A helical binder for a Pseudomonas DUF3077 protein

A histidine sits on one of this target's helices, its polar ring next to a stretch of hydrophobic side chains. The target is a DUF3077 domain-containing protein from Pseudomonas, and facing it is a 92-residue helical minibinder. Every structure and outcome you'll meet here is a computer prediction, untested by experiment.

Here is the target: MDFGSHELEGDAVFSIKADVGLMEGIGLATGLTEGIHQLVHRLQLAANMGETIRTNELRALAFLVDAANTLNRRAQVALEKWEVQP

And here is the starting binder: MDDEDEKKKIKVDIDDDDKDKKENRKKIEKRLKDVQIKIKNAIDDIIEKLKKPKKKDDDDSEDDKKILKELEELIKELKKQQKKLYKKLKKK

Edits always name binder residues, and each design is compared with the best so far, which we'll call the working design.

We begin with K65Y, L68T, K79H and Y86I. On the target, the old residues touch A47 and N48, L43 and Q44, T33, E34 and H37, and M23 and I26, respectively. Now, when it comes to these edits, predicted binding gets much worse. No reliable pose emerges, perhaps because so much of the binder's third helix changes at once.

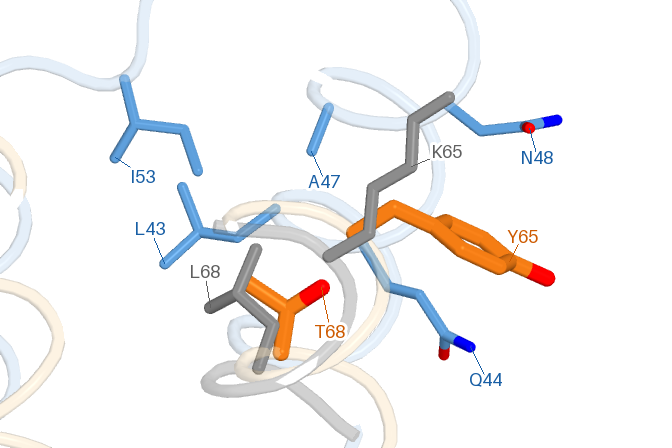
Edits L68T and K65Y near target L43, Q44 and A47, with old side chains gray, new ones orange and target residues blue. In every panel, a dashed line is a polar contact in that particular model; the text follows the consensus of the predictions, so the two can differ.

Next come R25V, E29M, L32A and L50Y. R25 forms a salt bridge with target E83, while the others touch target Q76, N72, and I53 and L58, respectively. This variant's affinity probably sinks below the working design's. Y50 keeps the leucine's partners, but the salt bridge goes and A32 loses contact. Either loss could contribute.

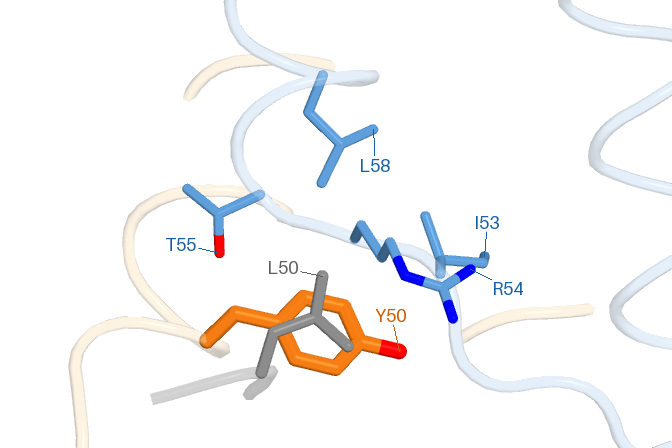
Edit L50Y beside target I53, T55 and L58.

Take Q36M, L71N, E72M and K92R. Q36 lies against target N69 and R73, L71 against V40 and K92 against W82, while E72 hydrogen-bonds to H37 and Q44. So here's the deal with this variant: it's predicted to bind far worse. Its placement is uncertain. Putting polar asparagine against a valine is one possible cost.

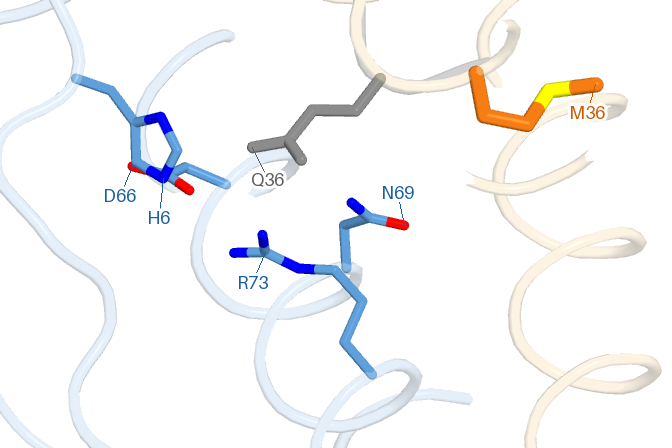
Edit Q36M, overlaid on the earlier pose, near target D66, N69 and R73.

Now V35N, at a second-helix position with no lasting target contact. Predicted consequence: greatly strengthened binding. The asparagine makes no lasting contact either, but binder K40 gains a salt bridge with target D66, and binder L71 reaches target A62. The effect looks indirect, perhaps a change in how the helices settle. This becomes the working design.

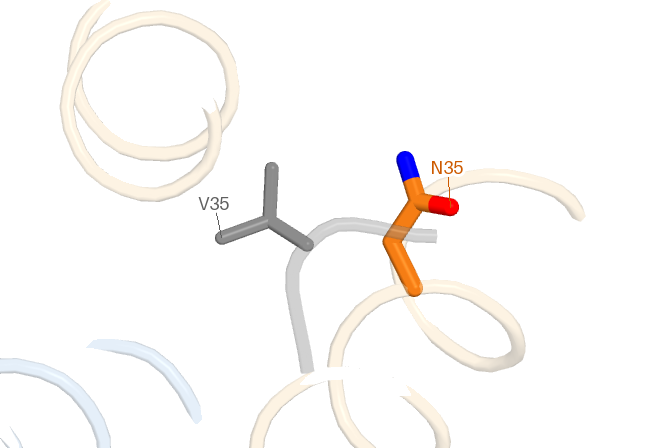
Edit V35N, with the old binder overlaid on the new pose and no target residue close enough to draw.

E72M, alone this time, replaces the glutamate that hydrogen-bonds to target H37 and Q44. For this variant, we'd expect binding on par with the working design's. Methionine lies against target H37, V40 and H41, so nonpolar contact may make up for the lost bonds. We don't keep it.

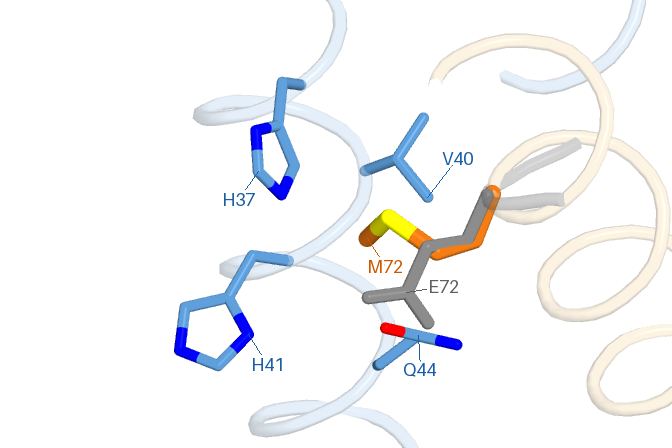
Edit E72M among target H37, V40, H41 and Q44.

Consider I43H, L74V, K79I and L85F. I43 touches target V65, D66 and N69, and L74 also touches V65. K79 hydrogen-bonds to target H37, and L85 nestles among I26, N72, A75 and Q76. With these edits, modelled binding gets much worse. H43 moves to target A62, V74 loses contact, I79 cannot hydrogen-bond through its side chain, and F85 touches only target L79. The bridge to D66 goes too, leaving many suspects.

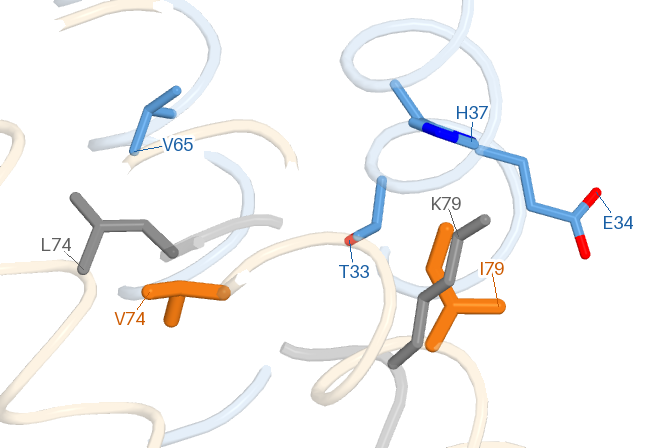
Edits K79I and L74V with target T33, E34, H37 and V65.

Then we have K40V, L50N, K54R and Y86E. K40 pairs with target D66, L50 touches T55, L58 and R59, K54 grazes I53 and T55, and Y86 covers M23 and I26. The variant's affinity probably falls below the working design's. The binder sits differently, and of the new residues only N50 even brushes the target. Polar replacements at 50 and 86 likely suit their hydrophobic neighbors poorly.

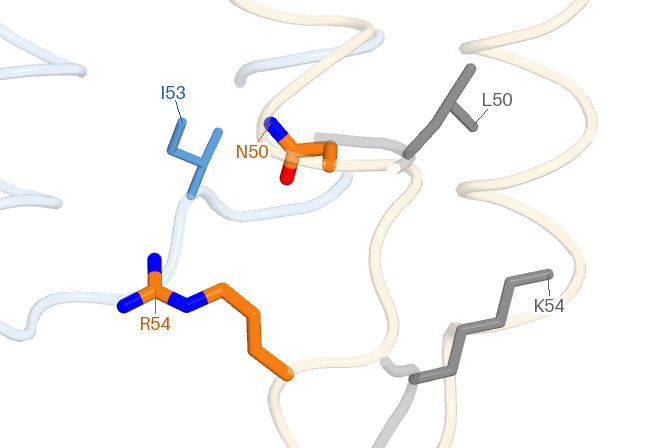
Edits L50N and K54R near target I53, with the old binder overlaid on the new pose.

L50F changes just that leucine, which touches target T55, L58 and R59 and has a backbone hydrogen bond with R59. Here's the deal: the model says it binds worse. Phenylalanine keeps T55 and L58 but loses R59 entirely, suggesting that shape matters here as well as hydrophobicity.

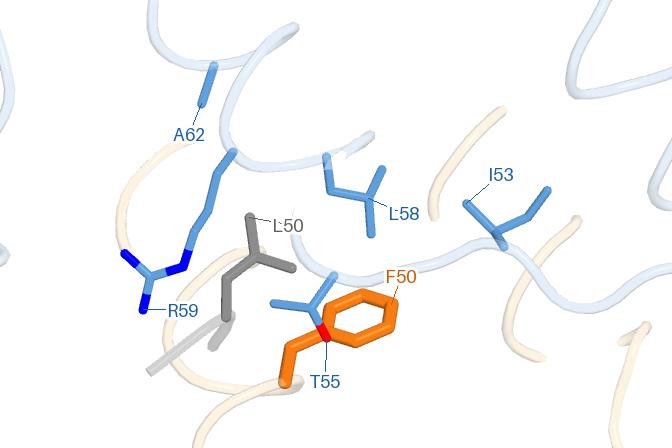
Edit L50F beside target T55, L58 and R59.

E72I again removes the glutamate's hydrogen bonds to target H37 and Q44. Computed consequence: preserved binding. Isoleucine touches only target V40, while binder I47 picks up target H6. Those hydrogen bonds seem dispensable, and the working design stays as it is.

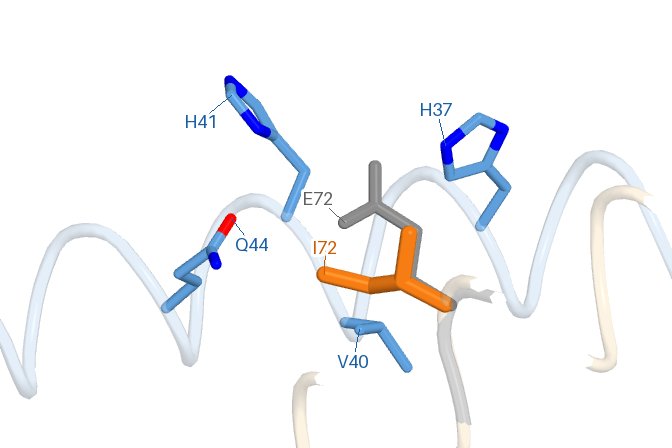
Edit E72I among target H37, V40, H41 and Q44.

Now combine K54S, K65I, E72Y and Y86W. K54 skims target I53 and T55, K65 touches A47, E72 bonds to H37 and Q44, and Y86 rests on M23 and I26. We'd expect this variant to bind far more weakly than the working design. S54 loses contact, but the other three still touch the target, and the second helix changes some partners. The larger rings may nudge the binder, though the contacts don't settle it.

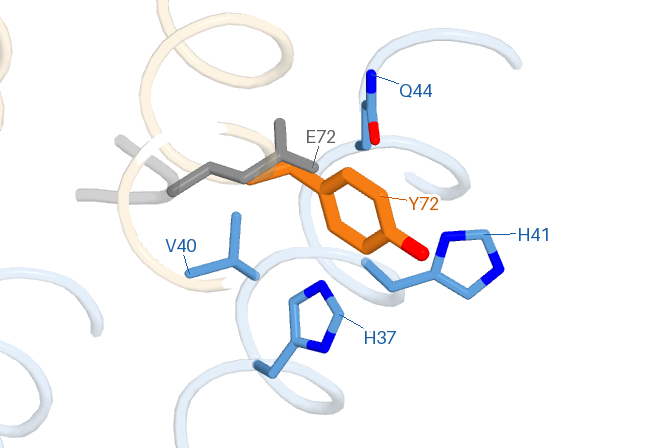
Edit E72Y with target H37, V40, H41 and Q44.

K33L replaces a lysine that only brushes target Q76 and E80. When it comes to this edit, predicted binding gets much worse. Leucine grazes target R73 and Q76, and the pose shifts. A positive charge near E80 may help align the helix, even with little direct contact.

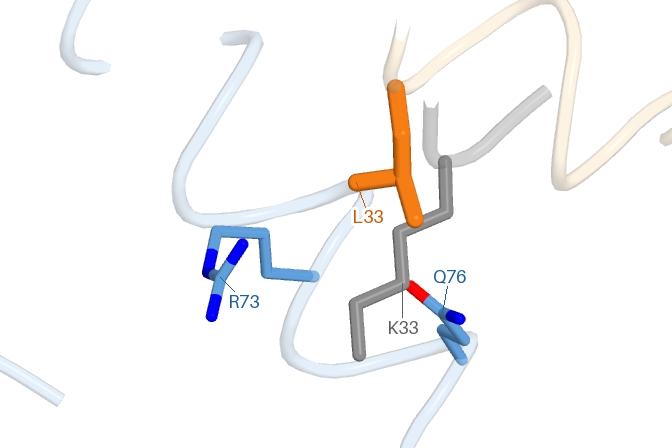
Edit K33L near target R73 and Q76, with the old binder overlaid on the new pose.

Next are L32F, E72M, L78I and K84E. L32 touches target Q76, E72 bonds to H37 and Q44, L78 meets T33, A68 and N69, and K84 has no stable partner. This variant's affinity probably rises above the working design's. F32 keeps target Q76, M72 spreads across H37, V40, H41 and Q44, and I78 touches N69 and gains a backbone hydrogen bond with N72. E84 stays off the interface. Since E72M alone changed little, the gain presumably involves the other edits. All four carry forward into the new working design.

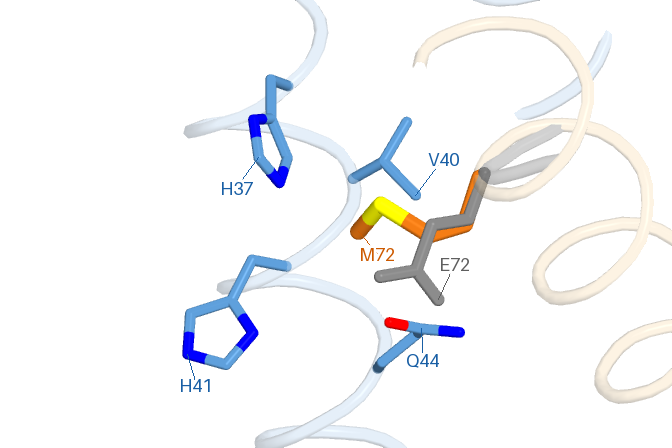
Edit E72M against target H37, V40, H41 and Q44.

On that background, try Q36L, K54A, K69L and L85M. Q36 touches target R73 and Q76, K54 now hydrogen-bonds to T55, K69 grazes Q44, and L85 sits among I26, N72, A75 and Q76. So here's the deal: predicted binding is far worse. The model cannot place the binder with confidence. Removing three polar side chains could be responsible, as could altering the fit at 85.

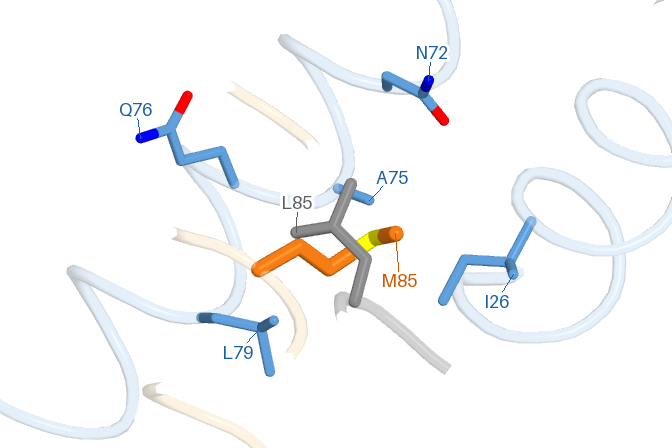
Edit L85M near target I26, N72, A75 and Q76.

I10Q changes a first-helix residue with no persistent target contact. Expected consequence: preserved binding. Glutamine also stays clear of the target, which likely explains the indifference. We leave it behind.

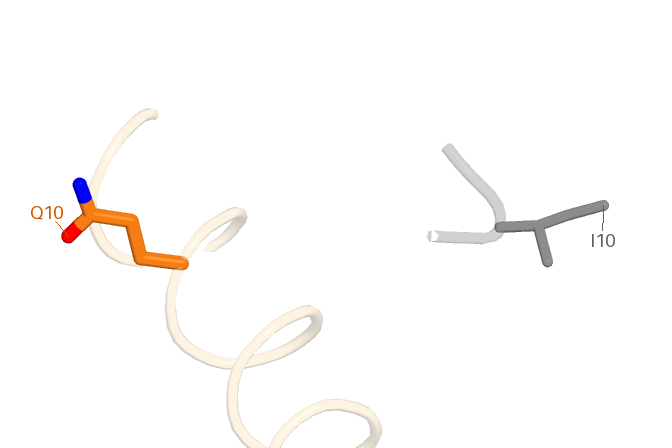
Edit I10Q, with the old binder overlaid on the new pose and no target residue in range.

L85I swaps the leucine among target I26, N72, A75 and Q76 for its isomer. For this variant, we'd expect binding to be much weaker than the working design's. Isoleucine keeps I26 and N72 but loses the other two, and binder K33's salt bridge to target E80, present in the working design, disappears. Branching nearer the backbone probably fits this spot poorly.

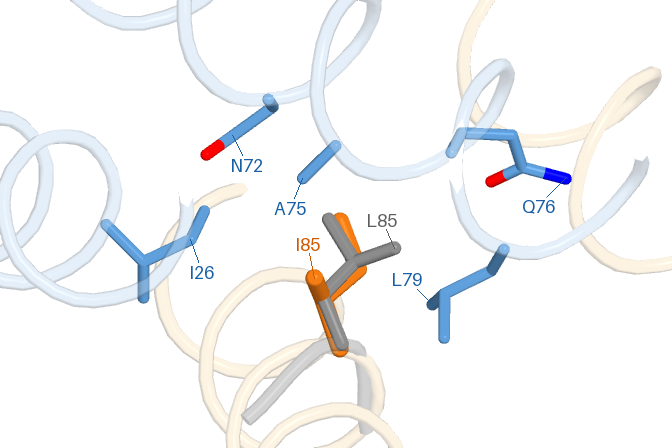
Edit L85I among target I26, N72, A75 and Q76.

Take E29M, K40Y, I78L and K79M. E29 sits near the like-charged target E83, and I78 meets target N69 and N72. K40 forms a salt bridge with target D66, and K79 forms one with E34 while hydrogen-bonding to H37. Here, computed binding gets much worse. The pose shifts. M29 touches target Q76, Y40 hydrogen-bonds to D66, L78 moves to T33, and M79 keeps its neighbors without the polar bonds. Both salt bridges go, along with binder K33's, plausibly outweighing any relief from repulsion.

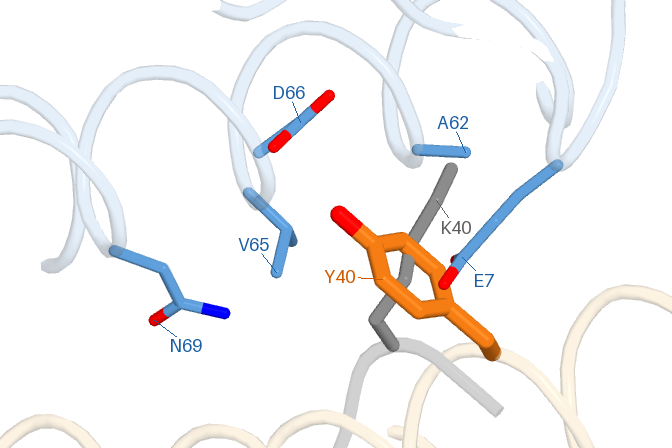
Edit K40Y near target V65, D66 and N69, with the old binder overlaid on the new pose.

K7A trims a first-helix lysine that has no regular partner on the target. Its affinity probably stays level with the working design's. Alanine has no partner either, so the interface likely doesn't notice. The edit isn't kept.

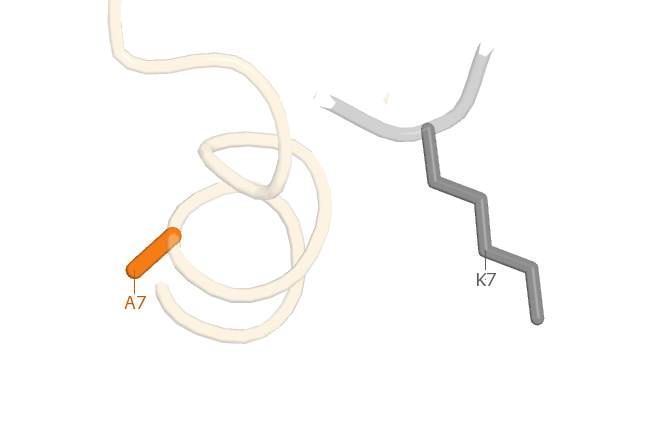
Edit K7A, with the old binder overlaid on the new pose and no target residue nearby.

L68Y replaces the leucine tucked among target V40, L43, Q44 and L58. Here's the deal with this one: it's modelled to bind much worse. Tyrosine keeps L43 and Q44 and reaches A47, but gives up V40 and L58. The pose shifts, and binder K33 loses target E80. The ring seems too large for leucine's niche.

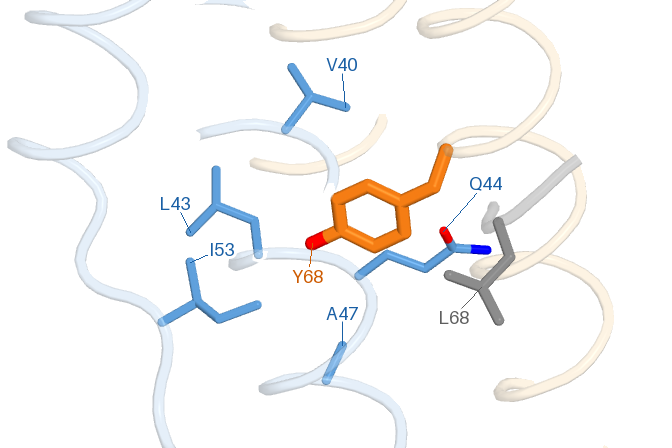
Edit L68Y near target V40, L43, Q44 and A47, with the old binder overlaid on the new pose.

The best design overall carries L32F, V35N, E72M, L78I and K84E. It has a confidently modelled interface and is predicted to bind far better than the starting binder.

Its sequence is: MDDEDEKKKIKVDIDDDDKDKKENRKKIEKRFKDNQIKIKNAIDDIIEKLKKPKKKDDDDSEDDKKILKELMELIKEIKKQQKELYKKLKKK

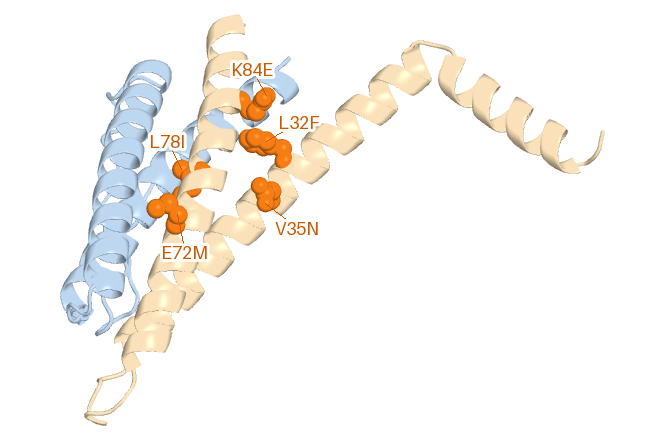
The whole final complex, with the target pale blue, the binder pale orange and side chains that differ from the start as orange spheres.

So what does this target want? The predictions favor two helices with closely fitted hydrophobic side chains. On the binder, that means leucine at 50 against target L58 and R59, at 68 among V40, L43 and L58, and at 85 between I26 and A75. Aromatic rings at 50 or 68 fare worse, as does even isoleucine at 85. Binder I43, L71, I75, Y86 and L89 extend the packing, though none is tested alone.

Around that core, the predictions favor lysines at binder positions 33, 40 and 79, facing target E80, D66 and E34, with the clearest evidence at 33. Binder Q82, never edited, supplies hydrogen bonds to target A29, T33 and N72. Position 72, beside the target's H37, accepts glutamate, methionine or isoleucine, and positions 7 and 10 tolerate the changes tried. Asparagine is strongly favored over valine at 35, despite lacking direct contact. What the predictions discourage is reshaping the fitted leucines or trading those lysines for uncharged side chains.